# Redesigning a minibinder against a Nostocales TPR repeat-containing protein

The target was a TPR repeat-containing protein from Nostocales.

Target sequence: MDIYQLKKKADICLQQDDFTTAISIYEQCLDLTPDHITLFWYLGLSWLLLVDAEKCHEVWLSGFANREFADDNEALSEFIDFLKKQSQEYLNIRKYAIAQKIYEAILEWDDSQAEVYYNLGYAIANQGDLETDISYWETVVQIQHVNYVCIATDRC

Starting binder sequence: MEAIFERVAEIVRSKPVTPQGGIEAIEEVLQLIREEGIEDEEDQREIARRFYQAVDEHEEAAR

In silico complex, binder last:
């Protein structure tokens, strides 16, 4: 089975909430292509969803350490966009607890995006924990206000 | 409180079905809470429940 087919199998396992199998297969993919940064992102995501934050953190940091030529800011932006896409996909299929974990992980890397706080609040509310939602509403508005000021003054 | 819940739903429906629209609606609902002097935490939680219920209904209607 080539690397493309192996990764596709891992992606299917991840989508089926078989995180242990997904981890095993993503590790095999990395043995074959150890410099492919997105494999670290999927592997770390699989550890995050298996509720092993320490393994997740180690894996994601390893991915950045193996990046050969990327601008660090560009690599971080691509990583955040990946996580936002993943969390949105889970949100769309009403896997709110999973989406919440991913949004919380995003905020550890980039806490400046009002959309992430809004979607986190939405995910938490759909699980019945509204105290956390209210704590984020003022933050959402505050971040949005800063963004408007940056745009209006052409300064960020 | 029923009048407030209806205003919350109206605010939500007046915005685009996007995260940015949801953020704008939150800003207006926070202003409504402030103007109405709603300080009770349970009342605020119920307003939040009605907000997200309205968001779900707004998204469903747009499909």
């Amino acid at each position: 089975m080539d690397i493309y087919q192996l990764k596709k199998k891992a992606d299917i396992c991840l989508q089926q909430d078989d995180f242990t199998t997904a981890i095993s297969i993503y590790e095999q993919c990395l043995d074959l292509t150890p410099d492919h940064i997105t494999l670290f992102w999927y592997l770390g995501l699989s550890w995050l969803l298996l509720v092993d934050a320490e393994k997740c953190h180690e894996v994601w940091l390893s991915g950045f350490a193996n990046r050969e030529f990327a601008d660090d800011n560009e690599a971080l932006s691509e990583f955040i966009d990946f996580l936002k896409k993943q969390s949105q996909e889970y949100l769309n299929i009403r896997k709110y607890a999973i989406a919440q974990k991913i949004y919380e992980a995003i905020l550890e890397w980039d806490d400046s995006q009002a959309e992430v706080y809004y979607n986190l609040g939405y995910a938490i509310a759909n699980q019945g924990d509204l105290e956390t939602d209210i704590s984020y509403w003022e933050t959402v508005v505050q971040i949005q206000h800063v963004n408007y000021v940056c745009i209006a003054t052409d300064r960020c | 409180m029923e009048a407030i819940f209806e205003r919350v739903a109206e605010i939500v429906r007046s915005k685009p079905v996007t995260p940015q629209g949801g953020i704008e609606a939150i800003e207006e609902v926070l202003q409504l809470i402030r103007e109405e002097g709603i300080e009770d935490e349970e009342d605020q939680r119920e307003i939040a429940r009605r907000f997200y219920q309205a968001v779900d209904e707004h998204e469903e209607a747009a499909r």

All structures and effects on binding reported here were computed, not measured in an experiment.

## 1. Ile23 to Leu, Val55 to Tyr, Asp56 to Leu

What changing binder Ile23 to Leu, Val55 to Tyr and Asp56 to Leu did to predicted binding was weaken it greatly. In the starting design, Ile23 on helix 2 lay against target Ala114, Tyr118, Val140 and Gln144, while Val55 and Asp56 on helix 3 met target Tyr122. The variant could not be placed reliably on the target, and no single change could be blamed.

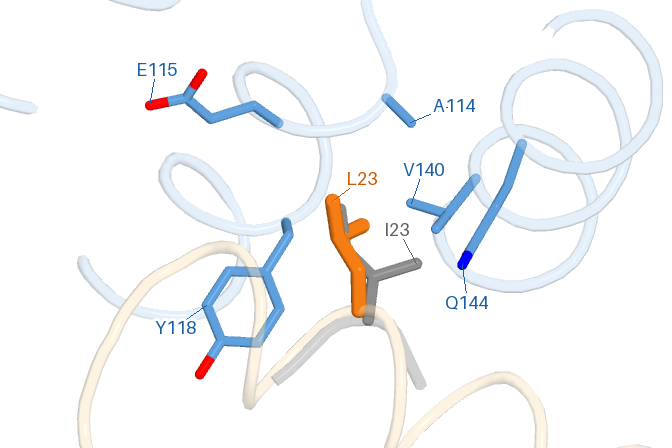
Binder Ile23 to Leu, with the old side chain gray, the new one orange, and target Ala114, Glu115, Tyr118, Val140 and Gln144 blue. Throughout, dashed lines are the polar contacts of just the one model drawn; some don't hold up in repeat predictions, and the text doesn't count them.

## 2. Arg49 to Tyr, Phe51 to Gly, Tyr52 to Arg

My guess from the modelling was that Arg49 to Tyr, Phe51 to Gly and Tyr52 to Arg together weakened binding severely. Binder Arg49 had touched target Leu130, and the rings of Phe51 and Tyr52 had both met target Trp137. No dependable pose emerged. Losing both rings was a plausible cause, though glycine may also have destabilized helix 3.

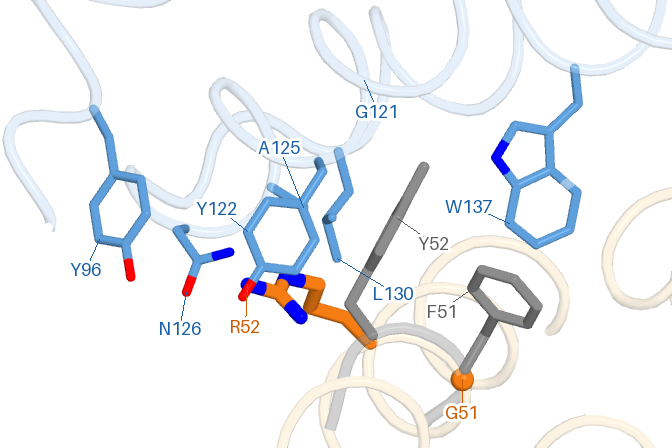
Binder Tyr52 to Arg and Phe51 to Gly, laid onto the earlier pose, with target Tyr96, Gly121, Tyr122, Ala125, Asn126, Leu130 and Trp137.

## 3. Phe51 to Val

In our computational screen, Phe51 to Val was predicted to weaken binding. The binder's phenylalanine had reached both target Tyr118 and Trp137, whereas valine met only Trp137. The shorter side chain probably filled less of the space beside these aromatic rings.

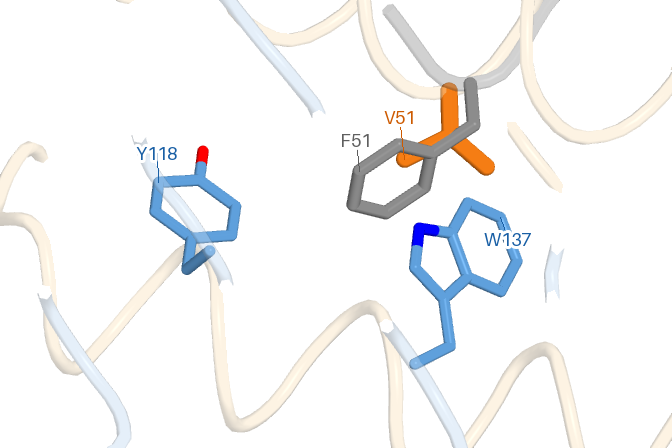
Binder Phe51 to Val, with target Tyr118 and Trp137.

## 4. Glu24 to Lys

The Glu24 to Lys variant was likely to bind about as well as the starting design, which remained the best design so far. Neither side chain held a steady contact with the target, which may explain why reversing the charge mattered so little. A new contact between binder Arg45 and target Asp133 brought no evident benefit.

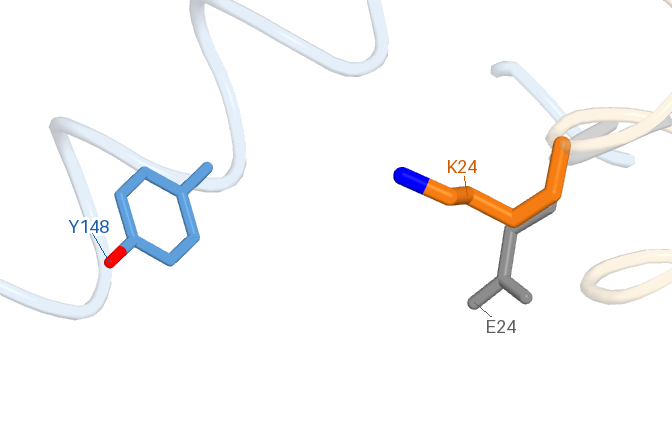
Binder Glu24 to Lys, with target Tyr148.

## 5. Ala48 to Thr

The binder bearing Ala48 to Thr was predicted to stick to the target better than the best design so far, and the change was kept. On helix 3, alanine had touched target Trp137, and threonine reached target Asp133 as well. The slightly larger side chain may have fitted this spot more snugly, although binder Phe51 lost contact with target Tyr118.

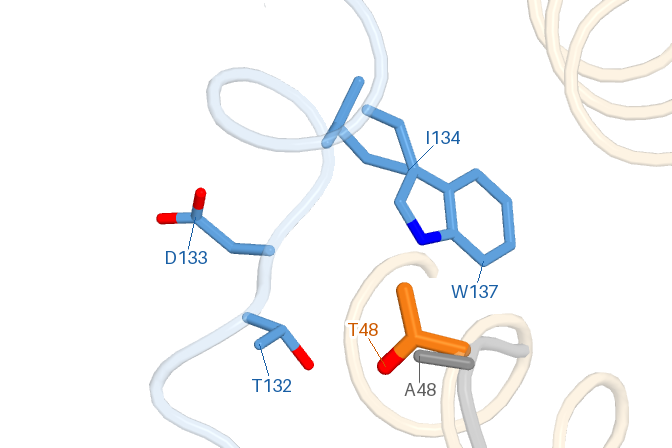
Binder Ala48 to Thr, with target Thr132, Asp133, Ile134 and Trp137.

## 6. Gly22 to Pro

What Gly22 to Pro did to modelled binding was weaken it. Proline pressed against target Tyr118, which glycine had only grazed, but binder Pro19, Gln20 and Ile23 lost their respective contacts with target Glu115, Gln144 and Ala114. Proline constrains the backbone and may have distorted this part of helix 2.

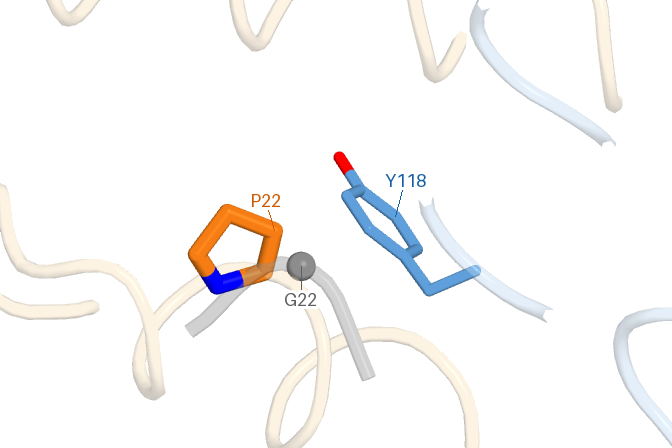
Binder Gly22 to Pro, with target Tyr118.

## 7. Pro19 to Ala, Glu24 to Met, Val55 to Ala

My reading of the prediction was that Pro19 to Ala, Glu24 to Met and Val55 to Ala together strengthened binding, and all three were carried forward. Binder Ala19 kept proline's contact with target Glu115 but not Tyr118, Met24 made no steady contact, and Ala55 still met target Tyr122. Binder Phe51 regained target Tyr118, and binder Arg63 formed a hydrogen bond to the backbone of target Asn92. Smaller side chains may have let the helices settle better, but no change could be credited alone.

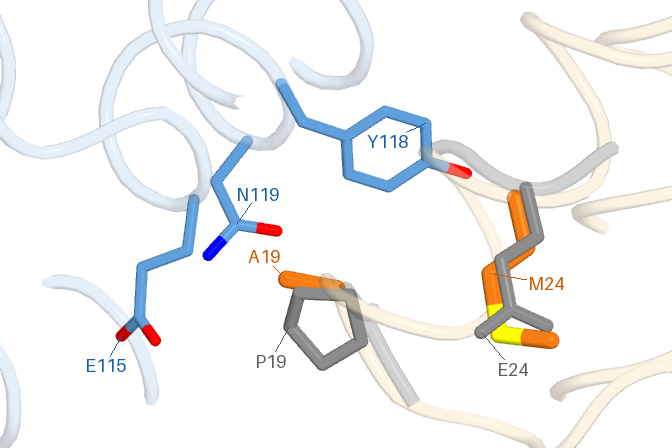
Binder Pro19 to Ala and Glu24 to Met, with target Glu115, Tyr118 and Asn119.

## 8. Leu30 to Phe

In our screen, Leu30 to Phe was predicted to weaken binding sharply. On helix 2, leucine had rested against target Ile134, Trp137 and Glu138. Phenylalanine traded Glu138 for target Val141 and Tyr148, while binder Gln20, Glu27 and Gln44 lost contacts with target Gln144, Val141 and Ile134, respectively. The ring seemed too bulky to fit without disturbing the wider interface.

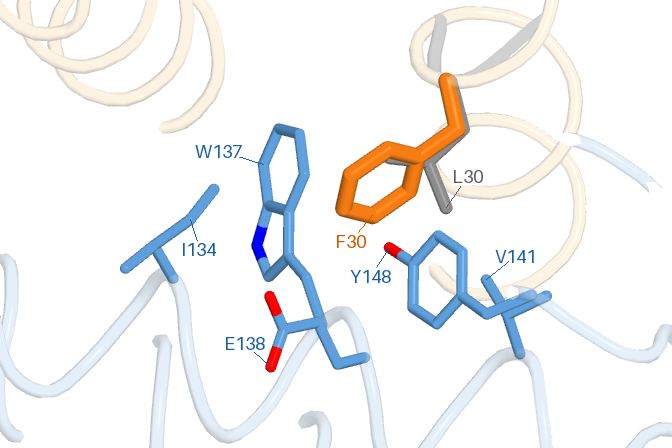
Binder Leu30 to Phe, with the old binder laid onto the new pose, beside target Ile134, Trp137, Glu138, Val141 and Tyr148.

## 9. Ile26 to Leu, Tyr52 to Phe, Ala55 to Val

The variant with Ile26 to Leu, Tyr52 to Phe and Ala55 to Val was expected to bind far less avidly than the best design so far. Binder Leu26 added target Val141, but Val55 left target Tyr122. Lacking the hydroxyl, binder Phe52 lost the hydrogen bond to target Trp137, and it exchanged target Gly121, Ala125 and Thr132 for Tyr118. Binder Val29 and Phe51 also parted from Trp137. The missing hydroxyl was a reasonable suspect, though its effect was not isolated.

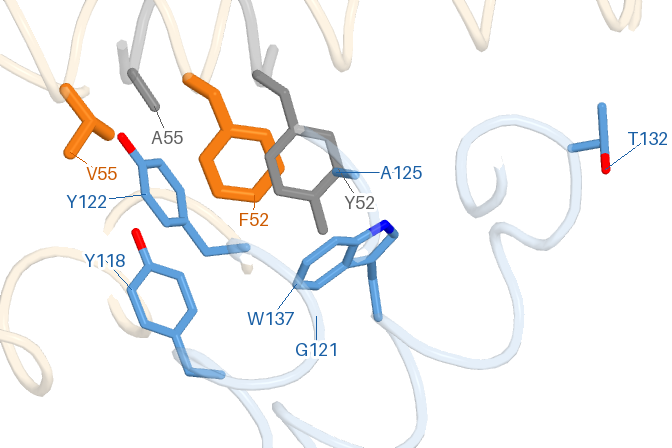
Binder Tyr52 to Phe and Ala55 to Val, with target Tyr118, Gly121, Tyr122, Ala125, Thr132 and Trp137.

## 10. Glu27 to Gln, Ile47 to Leu, Tyr52 to Gln

The binder bearing Glu27 to Gln, Ile47 to Leu and Tyr52 to Gln was predicted to stick much worse than the best design so far. Binder Gln27 still met target Val141, and Leu47 newly reached target Trp137. Of tyrosine's partners, however, binder Gln52 retained only target Tyr122 and Ala125. Losing the ring and its hydrogen bond probably hurt, though the other changes could have contributed.

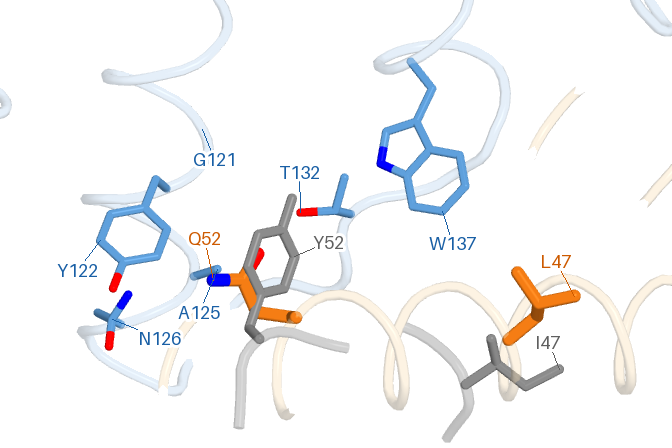
Binder Tyr52 to Gln and Ile47 to Leu, with target Gly121, Tyr122, Ala125, Asn126, Thr132 and Trp137.

## 11. Asp56 to Ser

What Asp56 to Ser did to predicted binding was strengthen it, and the variant became the best design so far. The binder's aspartate had formed a salt bridge with target Arg94 and a hydrogen bond to target Tyr122, whereas serine only brushed target Tyr122 and Asn126. These contacts did not explain the gain. Possibly, stripping water from the carboxylate had cost more than its bonds repaid.

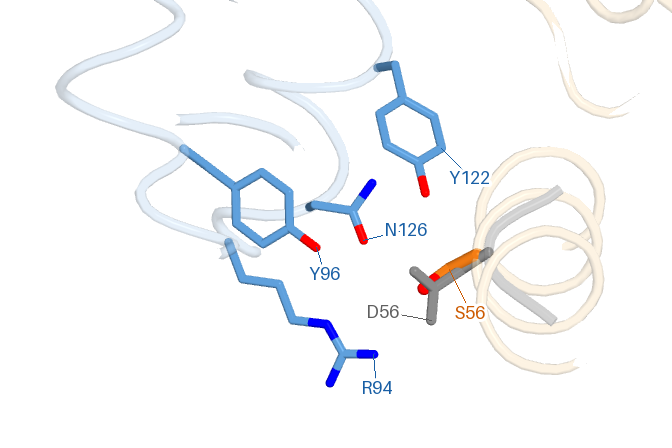
Binder Asp56 to Ser, with target Arg94, Tyr96, Tyr122 and Asn126.

## 12. Gln20 to Glu, Ile26 to Val, Thr48 to Ser

My guess from the computed result was that Gln20 to Glu, Ile26 to Val and Thr48 to Ser together weakened binding. Binder Glu20 lost glutamine's hydrogen bonds to target Glu115 and Gln144. Binder Val26 still touched target Tyr118 and Trp137, and Ser48 still touched Trp137, but each was a carbon smaller. Either the lost bonds or looser packing could have been responsible.

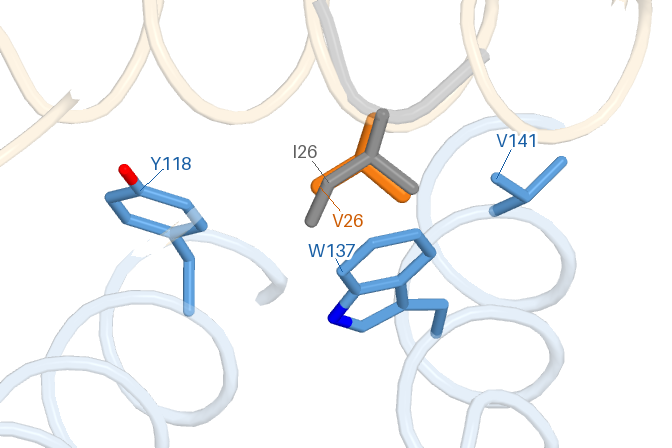
Binder Ile26 to Val, with target Tyr118, Trp137 and Val141.

## 13. Ser56 to Ala

In our computational screen, Ser56 to Ala was predicted to leave binding about unchanged, and serine stayed. Like serine, the binder's alanine made only glancing contact with target Tyr122 and Asn126. This suggested that the earlier gain came from removing aspartate rather than from adding a hydroxyl.

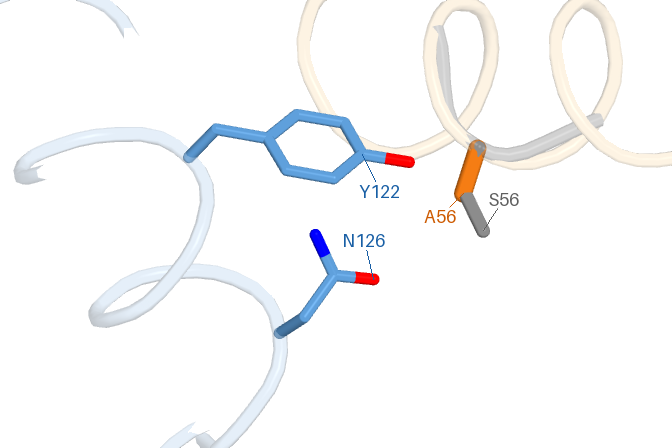
Binder Ser56 to Ala, with target Tyr122 and Asn126.

## 14. Thr48 to Val

The Thr48 to Val variant was expected to bind about as well as the best design so far and was not kept. The binder's threonine now touched only target Trp137, and valine added target Asp133 and Ile134. Since the two side chains are nearly the same shape, threonine's hydroxyl appeared dispensable.

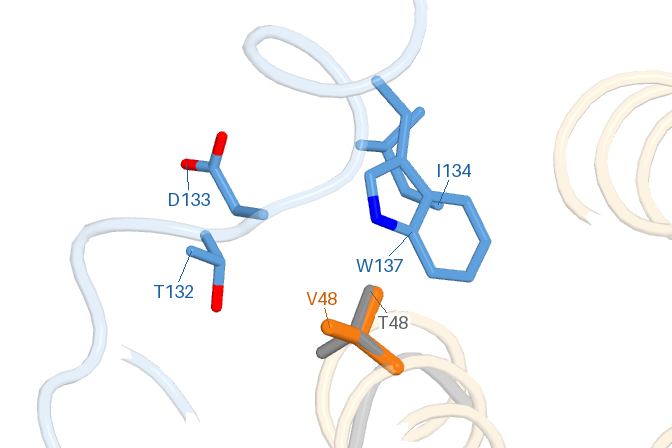
Binder Thr48 to Val, with target Thr132, Asp133, Ile134 and Trp137.

## 15. Thr48 to Ile

The binder bearing Thr48 to Ile was modelled as sticking far worse than the best design so far. Isoleucine met target Thr132 instead of Trp137. Binder Val29 and Phe51 also lost Trp137, and binder Ile26 lost target Tyr118. One carbon more than valine, on a side chain that branches next to the backbone, may have pried the binder away from these rings.

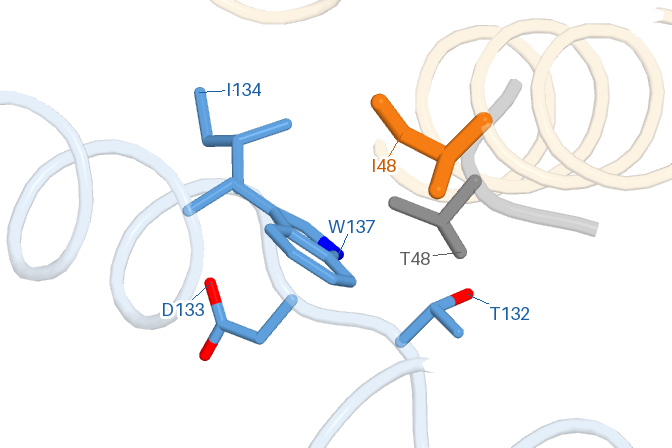
Binder Thr48 to Ile, with target Thr132, Asp133, Ile134 and Trp137.

## 16. Tyr52 to Glu

What Tyr52 to Glu did to computed binding was weaken it drastically. The binder's tyrosine had nestled among target Gly121, Tyr122, Ala125, Thr132 and Trp137, hydrogen bonding to the last. Glutamate kept only Ala125, and binder Phe51 lost target Tyr118. Made alone, this change suggested that a carboxylate was a poor substitute for the ring in this largely nonpolar pocket.

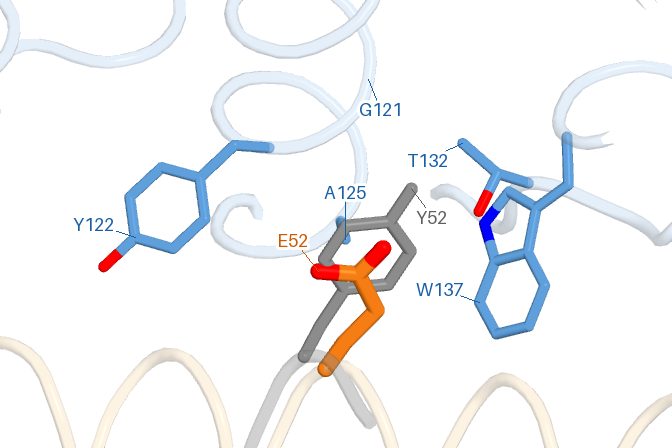
Binder Tyr52 to Glu, with target Gly121, Tyr122, Ala125, Thr132 and Trp137.

## 17. Gln20 to Glu

My reading of the prediction was that Gln20 to Glu left binding much the same, and glutamine stayed. The binder lost its hydrogen bonds from this position to target Glu115 and Gln144, so they apparently contributed little. That pointed to Ile26 to Val, Thr48 to Ser or both as the likelier source of the decline in variant 12.

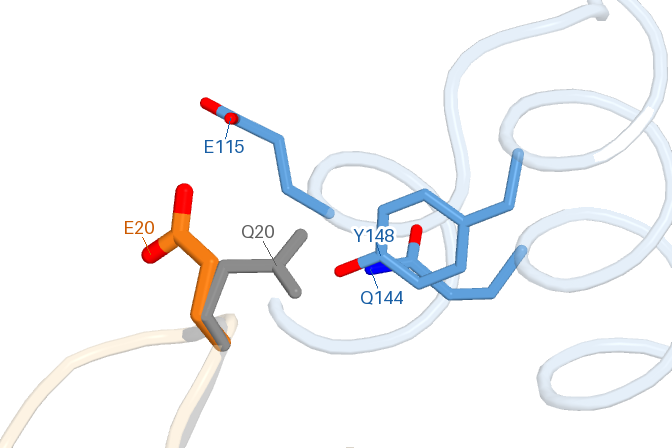
Binder Gln20 to Glu, with target Glu115, Gln144 and Tyr148.

## 18. Thr48 to Gln

In our screen, Thr48 to Gln was predicted to leave binding roughly unchanged, and threonine stayed. The binder's glutamine kept target Trp137, added Asp133 and Ile134, and hydrogen bonded to the Asp133 backbone. Size alone therefore did not explain the isoleucine result. Glutamine, flexible and unbranched near the backbone, could probably bend to fit.

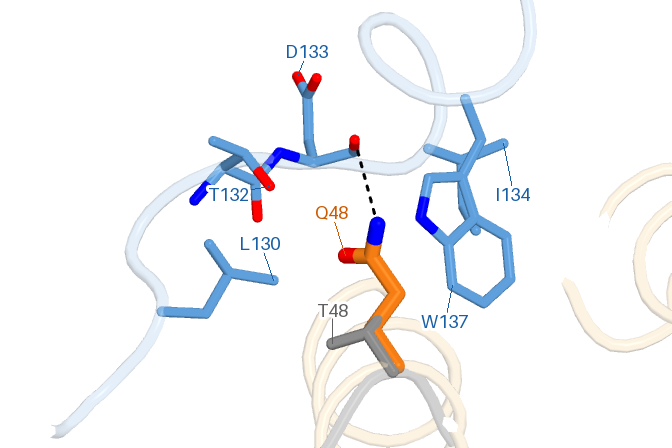
Binder Thr48 to Gln, with target Leu130, Thr132, Asp133, Ile134 and Trp137.

## 19. Arg49 to Phe

The Arg49 to Phe variant was predicted to bind far less avidly than the best design so far. Binder Arg49 had no steady target contact in that design, and phenylalanine merely grazed target Leu130. The contacts did not explain so large a loss.

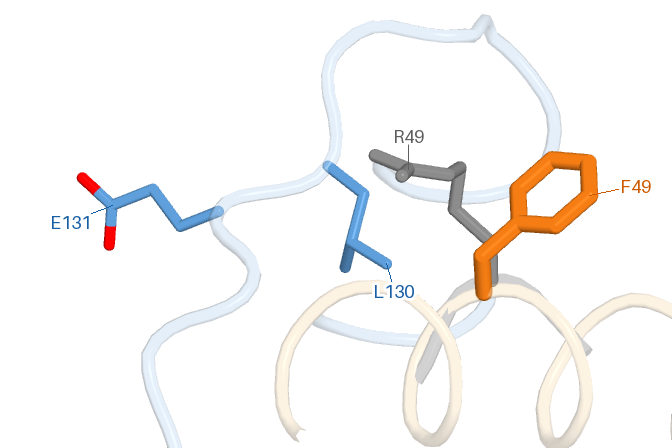
Binder Arg49 to Phe, with target Leu130 and Glu131.

## The final design

The overall best was variant 11, carrying Pro19 to Ala, Glu24 to Met, Ala48 to Thr, Val55 to Ala and Asp56 to Ser. It was predicted to bind far better than the starting design, and its interface was modelled with confidence.

Final binder sequence: MEAIFERVAEIVRSKPVTAQGGIMAIEEVLQLIREEGIEDEEDQREITRRFYQAASEHEEAAR

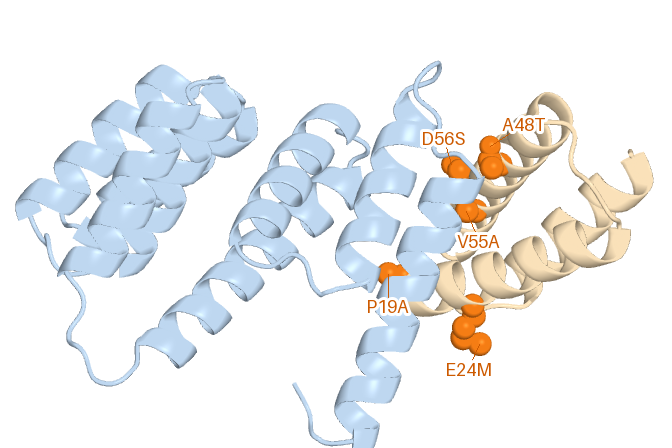
The whole final complex, with the target pale blue, the binder pale orange and the side chains that differ from the start as orange spheres.

## What this target wants from a binder

The predictions favored close nonpolar packing around target Tyr118, Tyr122 and Trp137. On binder helix 3, that meant an aromatic ring at position 51 and tyrosine at 52, whose hydroxyl could hydrogen bond to target Trp137. Every variant replacing Tyr52 fared far worse, though only glutamate was tried alone. On helix 2, the aliphatic Ile23, Ile26, Val29 and Leu30 completed the binding face.

At binder position 48, the predictions favored threonine over alanine, with valine or glutamine serving about as well. At 56 they favored small, neutral serine or alanine over aspartate. Alanines at 19 and 55 were supported only as a set with Met24. Polar contacts appeared less decisive, since the hydrogen bonds of binder Gln20 and the salt bridge of binder Asp56 could be lost without predicted harm.

The binder changes to avoid were proline at 22, phenylalanine at 30 or 49, isoleucine at 48, valine at 51 and glutamate at 52. A new contact was little help when the side chain making it disturbed the packing around it.